Researcher: An aromatic residue stands out at this site, a phenylalanine with another right beside it near the end of a helix. The target is an Arm DNA-binding domain-containing protein from the Bacteroidota/Chlorobiota group.

Its sequence is: METTIKIFLRTDNTNIDGSNMLYLLFTSKRKLKKISLGINVKAKDWDANKTKVKKSDIGYLRKNKYLRAYHEKAQKIIDKYFFEDIPLSVNEFERNFKNNS

The starting binder, an 89-residue minibinder, is: NITLEELDEHASQFVDRVLAEYRGLDGRVDRAELRALAEQIEEFGKHFQAQVRRLKRRGVDADEVDEVEKKYLQRFSAARVAIGARLAQ

Predicted starting complex, target first:
């Protein structure tokens, strides 16, 4: 278990409207990188156990679609580097994650 | 040079992620997402089988490689069947 992905709500920097930003946490070989996903949701509308925005958020369908797409993008990067047998650092992951659609 | 152990671990992590995503998807409202998940399984399976062939060409014990391959191909197939059944409702 050398590589993990987790989407989490960052609660230590709350927006003026009471919402918080969702981040992707990438972990590899005792190093980690947190990447902003540009999606805001209030804590009451976030289901951490299911990694989903609740129906109480008016934009929940669009937000959940983006979250699934981001998770898929992250998985594709990890798989590519694994099967090509190329080392994947946290910085290299971030570069690929931010530059590819 | 991916080892058999590394392949086993990576495939295990993939299956865990697929199962977690599958449990969160609804057959009526998440149809495109379910189809995309099935495509991810198929694509991973192609890379997985290519790596199985490479391990055998490198001389890794064929019986050990076959055991790992059989385990994950069964899991990939079961997951794609389950997704298909959910899409059919």
């Amino acid at each position: 278990m050398e590589t993990t992905i987790k989407i989490f709500l960052r609660t230590d920097n709350t927006n003026i409207d009471g919402s918080n930003m969702l981040y992707l946490l990438f972990t590899s070989k005792r190093k980690l990188k947190k990447i902003s996903l540009g999606i805001n949701v209030k804590a009451k509308d976030w289901d951490a156990n299911k990694t989903k925005v609740k129906k109480s958020d008016i934009g929940y369908l669009r937000k959940n679609k983006y979250l699934r797409a981001y998770h898929e993008k992250a998985q594709k990067i990890i798989d590519k580097y694994f099967f090509e047998d190329i080392p994947l650092s946290v910085n290299e992951f971030e570069r690929n994650f931010k530059n590819n659609s | 040079n991916i080892t058999l152990e590394e392949l086993d671990e990576h495939a295990s992590q993939f299956v865990d992620r697929v199962l977690a995503e599958y449990r969160g998807l609804d057959g009526r409202v998440d149809r495109a997402e379910l189809r995309a998940l099935a495509e991810q399984i198929e694509e991973f399976g192609k890379h997985f089988q290519a790596q199985v062939r490479r391990l055998k060409r490198r001389g890794v014990d064929a019986d050990e490689v076959d055991e790992v391959e059989k385990k994950y191909l069964q899991r990939f197939s079961a997951a794609r069947v389950a997704i298909g059944a959910r899409l059919a409702q």

Modeller: Those are the target's Phe82 and Phe83. Every structure and change in binding here is predicted, with nothing measured. Each round mutates the best binder so far, the incumbent.

Researcher: What about glutamate 6 to phenylalanine with glutamate 9 to leucine? In the binder's first helix, Glu6 grazes target Phe82, while Glu9 packs on target Met1 and hydrogen-bonds to its backbone.

Modeller: Computed binding goes down sharply, leaving no reliable pose. Leucine cannot make that hydrogen bond and phenylalanine may crowd the site, but their effects cannot be separated.

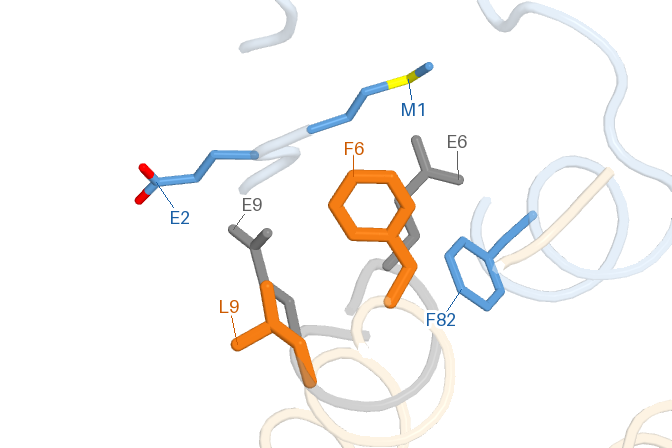
Glu6 to Phe and Glu9 to Leu near target Met1 and Phe82, with old side chains gray, new ones orange and target residues blue. Only one of the repeated predictions is pictured each time, with dashes for its possible hydrogen bonds; some don't hold up in repeat predictions, and the text doesn't count them.

Researcher: And isoleucine 2 to methionine with histidine 10 to lysine? Ile2, in the opening loop, rests on target Phe82, Phe83 and Asp85. His10 touches Phe82 and hydrogen-bonds to target Asp79.

Modeller: Computed binding goes far down, and the binder has no dependable placement. Lysine could pair with aspartate, but may fit less well than a flat ring beside Phe82.

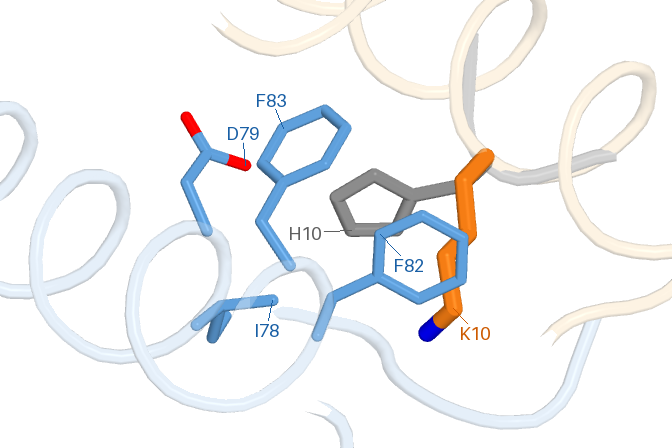
His10 to Lys, overlaid on the earlier pose, with target Asp79 and Phe82.

Researcher: Suppose isoleucine 2 to phenylalanine comes with glutamate 33 to aspartate. Ile2 has those same contacts, and Glu33, in the second helix, packs and forms a salt bridge with target Arg68.

Modeller: Computed binding goes down steeply, with no trustworthy complex. Aspartate keeps the charge but may fall short of Arg68, or the phenylalanine may be too bulky.

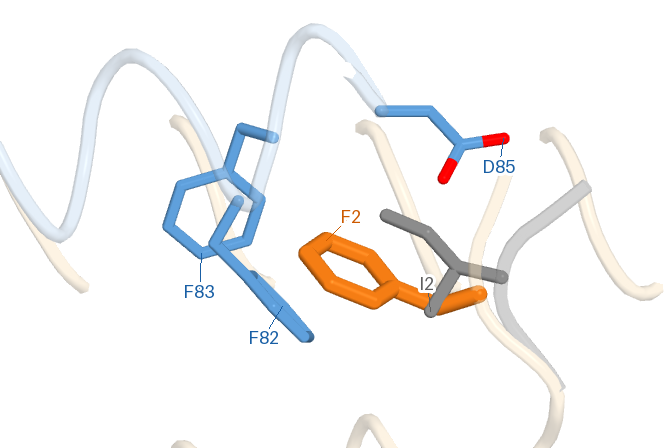
Ile2 to Phe, overlaid on the earlier pose, with target Phe82, Phe83 and Asp85.

Researcher: How about leucine 7 to glutamine and phenylalanine 48 to asparagine? Leu7 lies against target Phe82, and Phe48 brushes target Phe83.

Modeller: The pose becomes uncertain and computed binding goes a long way down. Polar amides probably cover those rings poorly, and may also loosen the packing between the binder's helices.

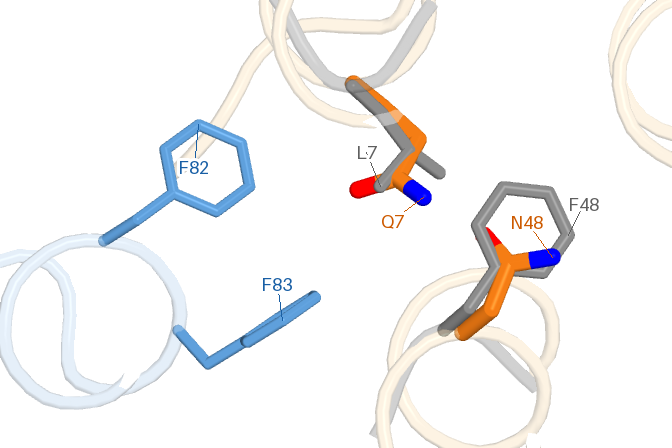
Leu7 to Gln and Phe48 to Asn beside target Phe82 and Phe83.

Researcher: Take glutamate 9 to lysine with glutamine 13 to glutamate. Glu9 hydrogen-bonds to target Met1, and Gln13 skims target Met1 and Thr3.

Modeller: Computed binding holds about level, so the incumbent stays. Both new residues only graze Met1. The Glu9 hydrogen bond therefore looks dispensable, and its loss is a weak explanation for the first round.

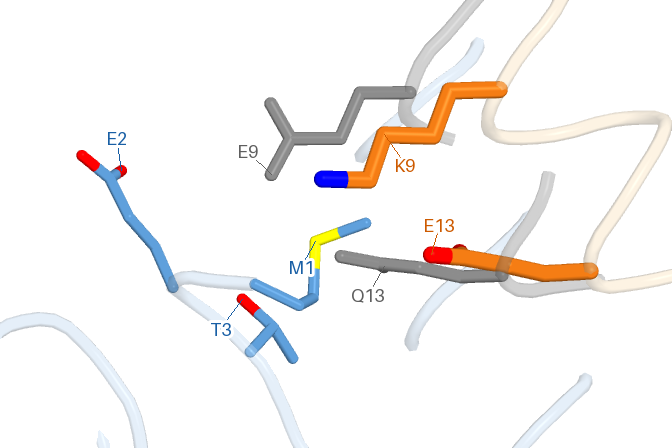
Glu9 to Lys and Gln13 to Glu near target Met1 and Thr3.

Researcher: What of glutamate 21 to leucine and glutamine 40 to tyrosine? Glu21 lightly touches target His71, and Gln40, in the second helix, packs on target Glu72.

Modeller: Computed binding goes up greatly, and both mutations enter the incumbent. Tyr40 lies along target Glu72 and Lys76 and hydrogen-bonds to Asp79. Its ring can cover the carbon stems of charged side chains while its hydroxyl reaches a carboxylate. Leu21 only brushes target Arg68 and His71, but removes a negative charge near Glu72, so either mutation could contribute. Elsewhere, binder Glu6 settles on target Phe82 and His10 on target Ile78.

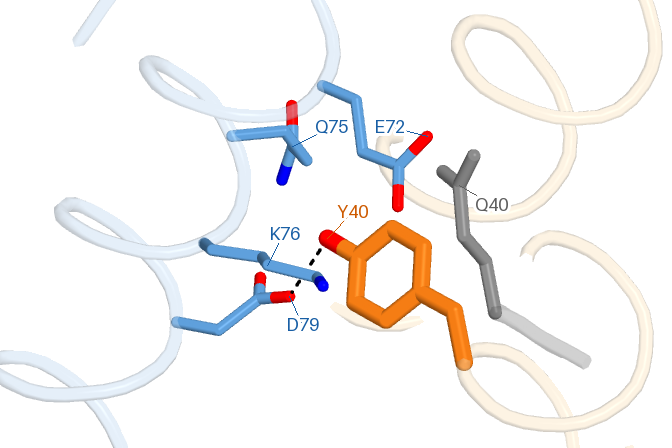
Gln40 to Tyr with target Glu72, Lys76 and Asp79.

Researcher: Then arginine 17 to glutamine with glutamate 33 to alanine? Arg17 now packs on target His71 and hydrogen-bonds to Gln75 and the Thr3 backbone. Glu33 still pairs with target Arg68.

Modeller: Against the new incumbent, computed binding goes down heavily. Gln17 hydrogen-bonds to His71 and packs on Gln75, but Ala33 hardly reaches Arg68. Binder Asp30 switches from target Lys65 to Arg68, and binder Arg28 leaves target Leu61. Losing Glu33's charge may be what unsettles this end.

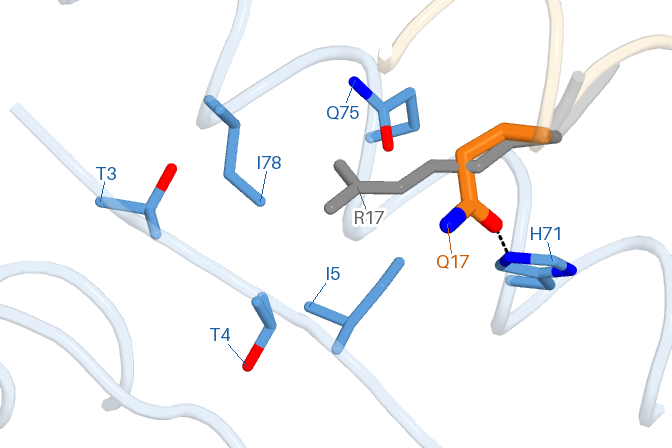
Arg17 to Gln with target Thr3, His71 and Gln75.

Researcher: And tyrosine 22 to arginine with tyrosine 40 to glutamate? Tyr22 has no stable contact with the target, while Tyr40 spans target Glu72, Lys76 and Asp79.

Modeller: Computed binding goes down drastically, and no credible pose remains. Glutamate would sit between two target carboxylates, probably repelling both. Replacing Tyr22 might also disturb the binder's fold.

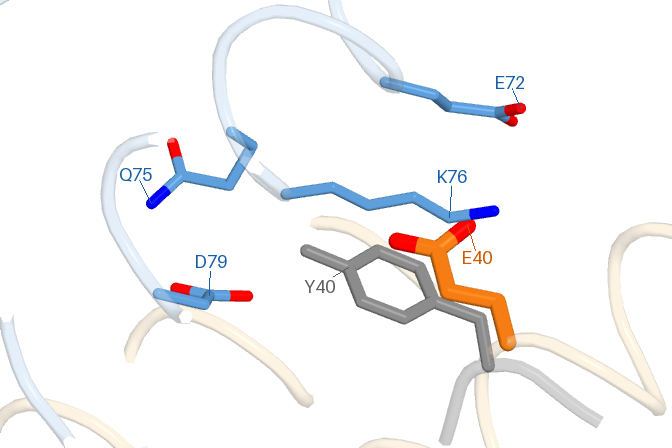
Tyr40 to Glu with target Glu72, Lys76 and Asp79.

Researcher: Consider histidine 47 to tyrosine and glutamine 51 to asparagine. Both original residues pack on target Phe83 from the second helix, and Gln51 hydrogen-bonds to its backbone.

Modeller: Down goes computed binding, by a wide margin, with the placement unresolved. A larger ring and a shorter amide may spoil the fit around Phe83.

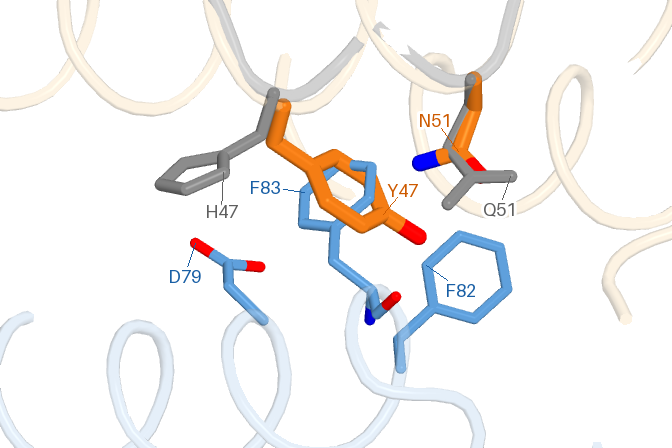
His47 to Tyr and Gln51 to Asn, overlaid on the earlier pose, around target Phe83.

Researcher: What about arginine 17 to valine with alanine 36 to serine? Arg17 contacts target Thr3, His71 and Gln75, and Ala36 just reaches target Glu72.

Modeller: Computed binding goes up clearly, and both are carried forward. Val17 packs on His71 and Gln75, while Ser36 still only grazes Glu72. Binder Gln13 now packs on Gln75, Leu21 gains Glu72, and the Gly24 backbone hydrogen-bonds to target Arg68. A compact nonpolar residue may let the first helix sit closer, though serine could contribute too. Arg17's hydrogen bonds appear unnecessary.

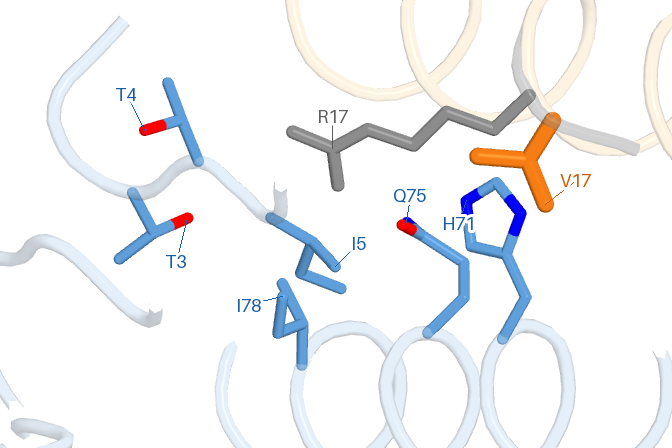
Arg17 to Val with target Thr3, His71 and Gln75.

Researcher: Next, leucine 25 to tyrosine and phenylalanine 48 to histidine? Leu25 ends the first helix against target Arg68, and Phe48 skims target Phe83.

Modeller: Computed binding goes down. The replacements touch the same target residues, so the contacts leave this unexplained. A more polar ring at 48 might pack less well within the binder.

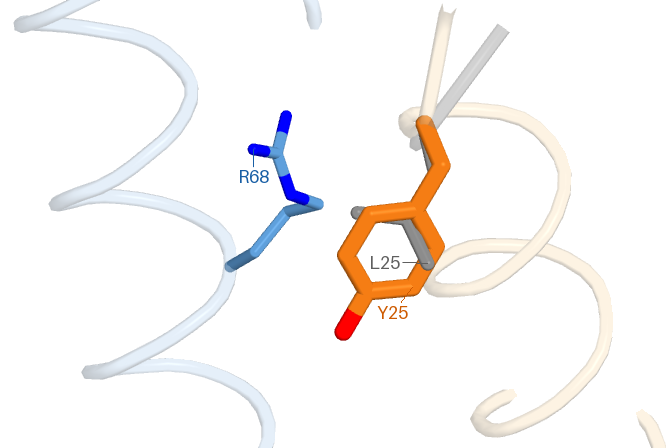
Leu25 to Tyr beside target Arg68.

Researcher: How does phenylalanine 48 to leucine fare with glutamine 51 to asparagine? Phe48 grazes target Phe83, and Gln51 packs on it.

Modeller: Here computed binding goes down as well. Both contacts persist, so the cause is unclear. Smaller side chains may support the fit around Phe83 less snugly.

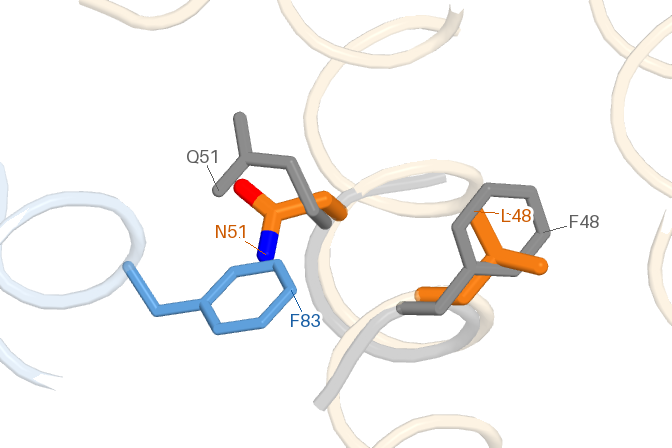
Phe48 to Leu and Gln51 to Asn beside target Phe83.

Researcher: And leucine 21 to lysine with aspartate 30 to glutamine? Leu21 nestles among target Arg68, His71 and Glu72. Asp30, in the loop after the first helix, forms a salt bridge with target Lys65.

Modeller: By a large amount, computed binding goes down. Lys21 gains a salt bridge to Glu72 but gives up leucine's packing, Gln30 makes only a hydrogen bond to Lys65, and binder Gly24 lets go of Arg68. The new charge pair seems a poor trade for these losses.

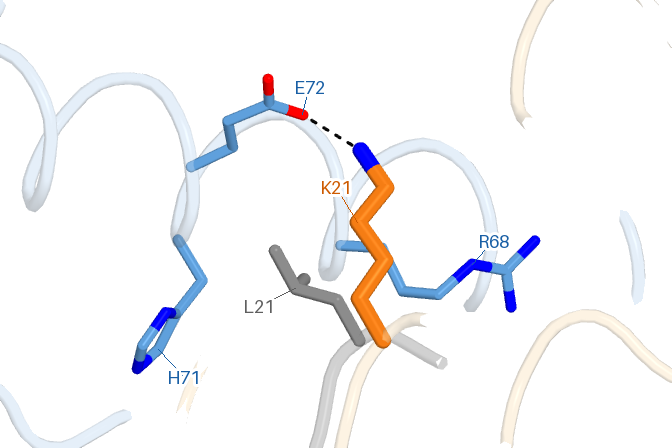
Leu21 to Lys among target Arg68, His71 and Glu72.

Researcher: What about isoleucine 2 to histidine and arginine 28 to leucine? Ile2 covers target Phe82, Phe83 and Asp85, while Arg28 leans on target Leu61 from the loop.

Modeller: Computed binding is essentially unchanged, and neither is kept. His2 packs on Phe82 and hydrogen-bonds to its backbone, perhaps offsetting the packing lost there by binder Glu6 and on Phe83 and Asp85. Leu28 still touches Leu61, suggesting that contact needs no charge.

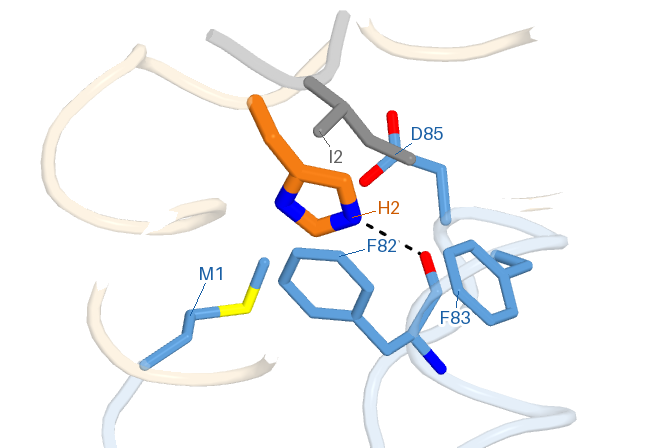
Ile2 to His with target Phe82, Phe83 and Asp85.

Researcher: Take glutamate 9 to tryptophan with glutamate 33 to tyrosine. Glu9 rests on target Met1, and Glu33 pairs with target Arg68.

Modeller: Computed binding goes down. Trp9 packs on target Glu2 and hydrogen-bonds to the Thr3 backbone, while Tyr33 packs on Arg68 without a charge pair. Binder Gly24 loses its bond to Arg68, and Asp30 its bridge to target Lys65. New contacts at one end apparently fail to repay losses at the other.

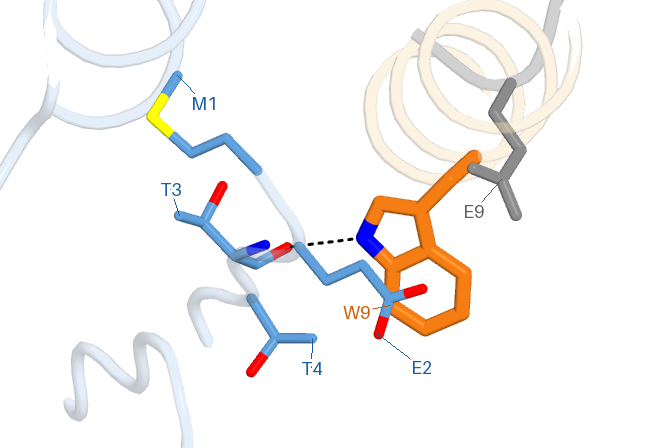
Glu9 to Trp near target Met1, Glu2 and Thr3.

Researcher: And isoleucine 2 to aspartate with leucine 7 to valine? Both original residues pack on target Phe82, and Ile2 also meets Phe83 and Asp85.

Modeller: Computed binding goes far down, without a convincing pose. Aspartate brings negative charge beside Asp85 and the rings, while the shorter valine may leave Phe82 partly uncovered.

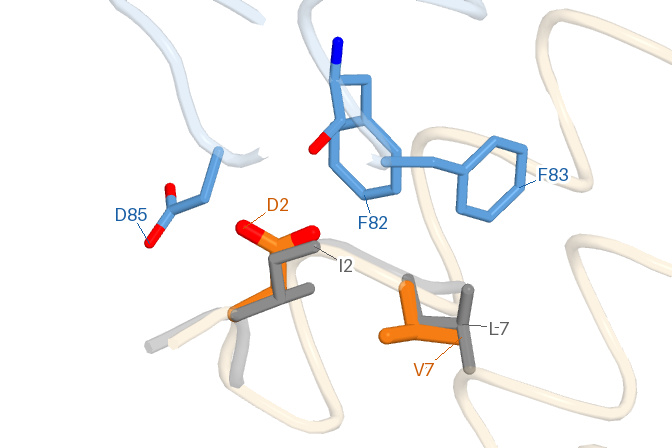
Ile2 to Asp and Leu7 to Val, overlaid on the earlier pose, with target Phe82, Phe83 and Asp85.

Researcher: What of leucine 25 to valine and serine 36 to aspartate? Leu25 packs on target Arg68, and Ser36 grazes target Glu72.

Modeller: Computed binding stays much the same, as does the incumbent. Val25 still meets Arg68 and Asp36 makes no lasting contact, suggesting some latitude at both positions.

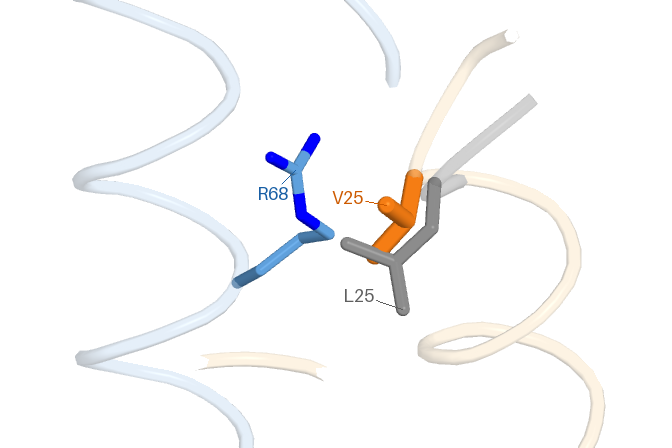
Leu25 to Val beside target Arg68.

Researcher: Which design comes out best overall?

Modeller: The one carrying Val17, Leu21, Ser36 and Tyr40. Its computed binding is far above the start's, with a confidently predicted interface.

Its sequence is: NITLEELDEHASQFVDVVLALYRGLDGRVDRAELRSLAEYIEEFGKHFQAQVRRLKRRGVDADEVDEVEKKYLQRFSAARVAIGARLAQ

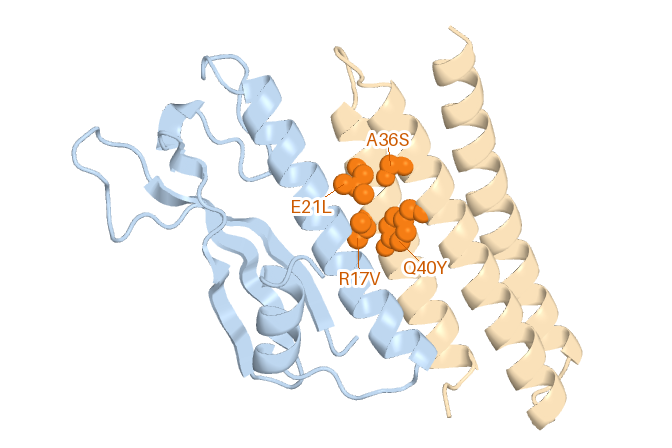
The final complex, with the target pale blue, the binder pale orange and side chains that differ from the start as orange spheres.

Researcher: What does this target want from a binder?

Modeller: Mutations come in pairs, so individual preferences are inferences. The predictions favor enclosing target Phe82 with binder Ile2, Leu7 and His10, and target Phe83 with Ile2, Phe44, His47 and Gln51, with Phe48 nearby. Histidine appears tolerable at position 2.

Along the target helix, they favor compact nonpolar side chains at binder positions 17 and 21, against His71, Gln75, Arg68 and Glu72. Target Asp79 takes hydrogen bonds from binder His10 and Tyr40, whose ring also covers Glu72 and Lys76. Target Lys65 and Arg68 suit acidic partners, Asp30 and the longer Glu33.

They disfavor acids at binder positions 2 and 40, lysine at 21, shorter or more polar residues at 7 and 48, a shorter amide at 51, and giving up the salt bridges at 30 and 33.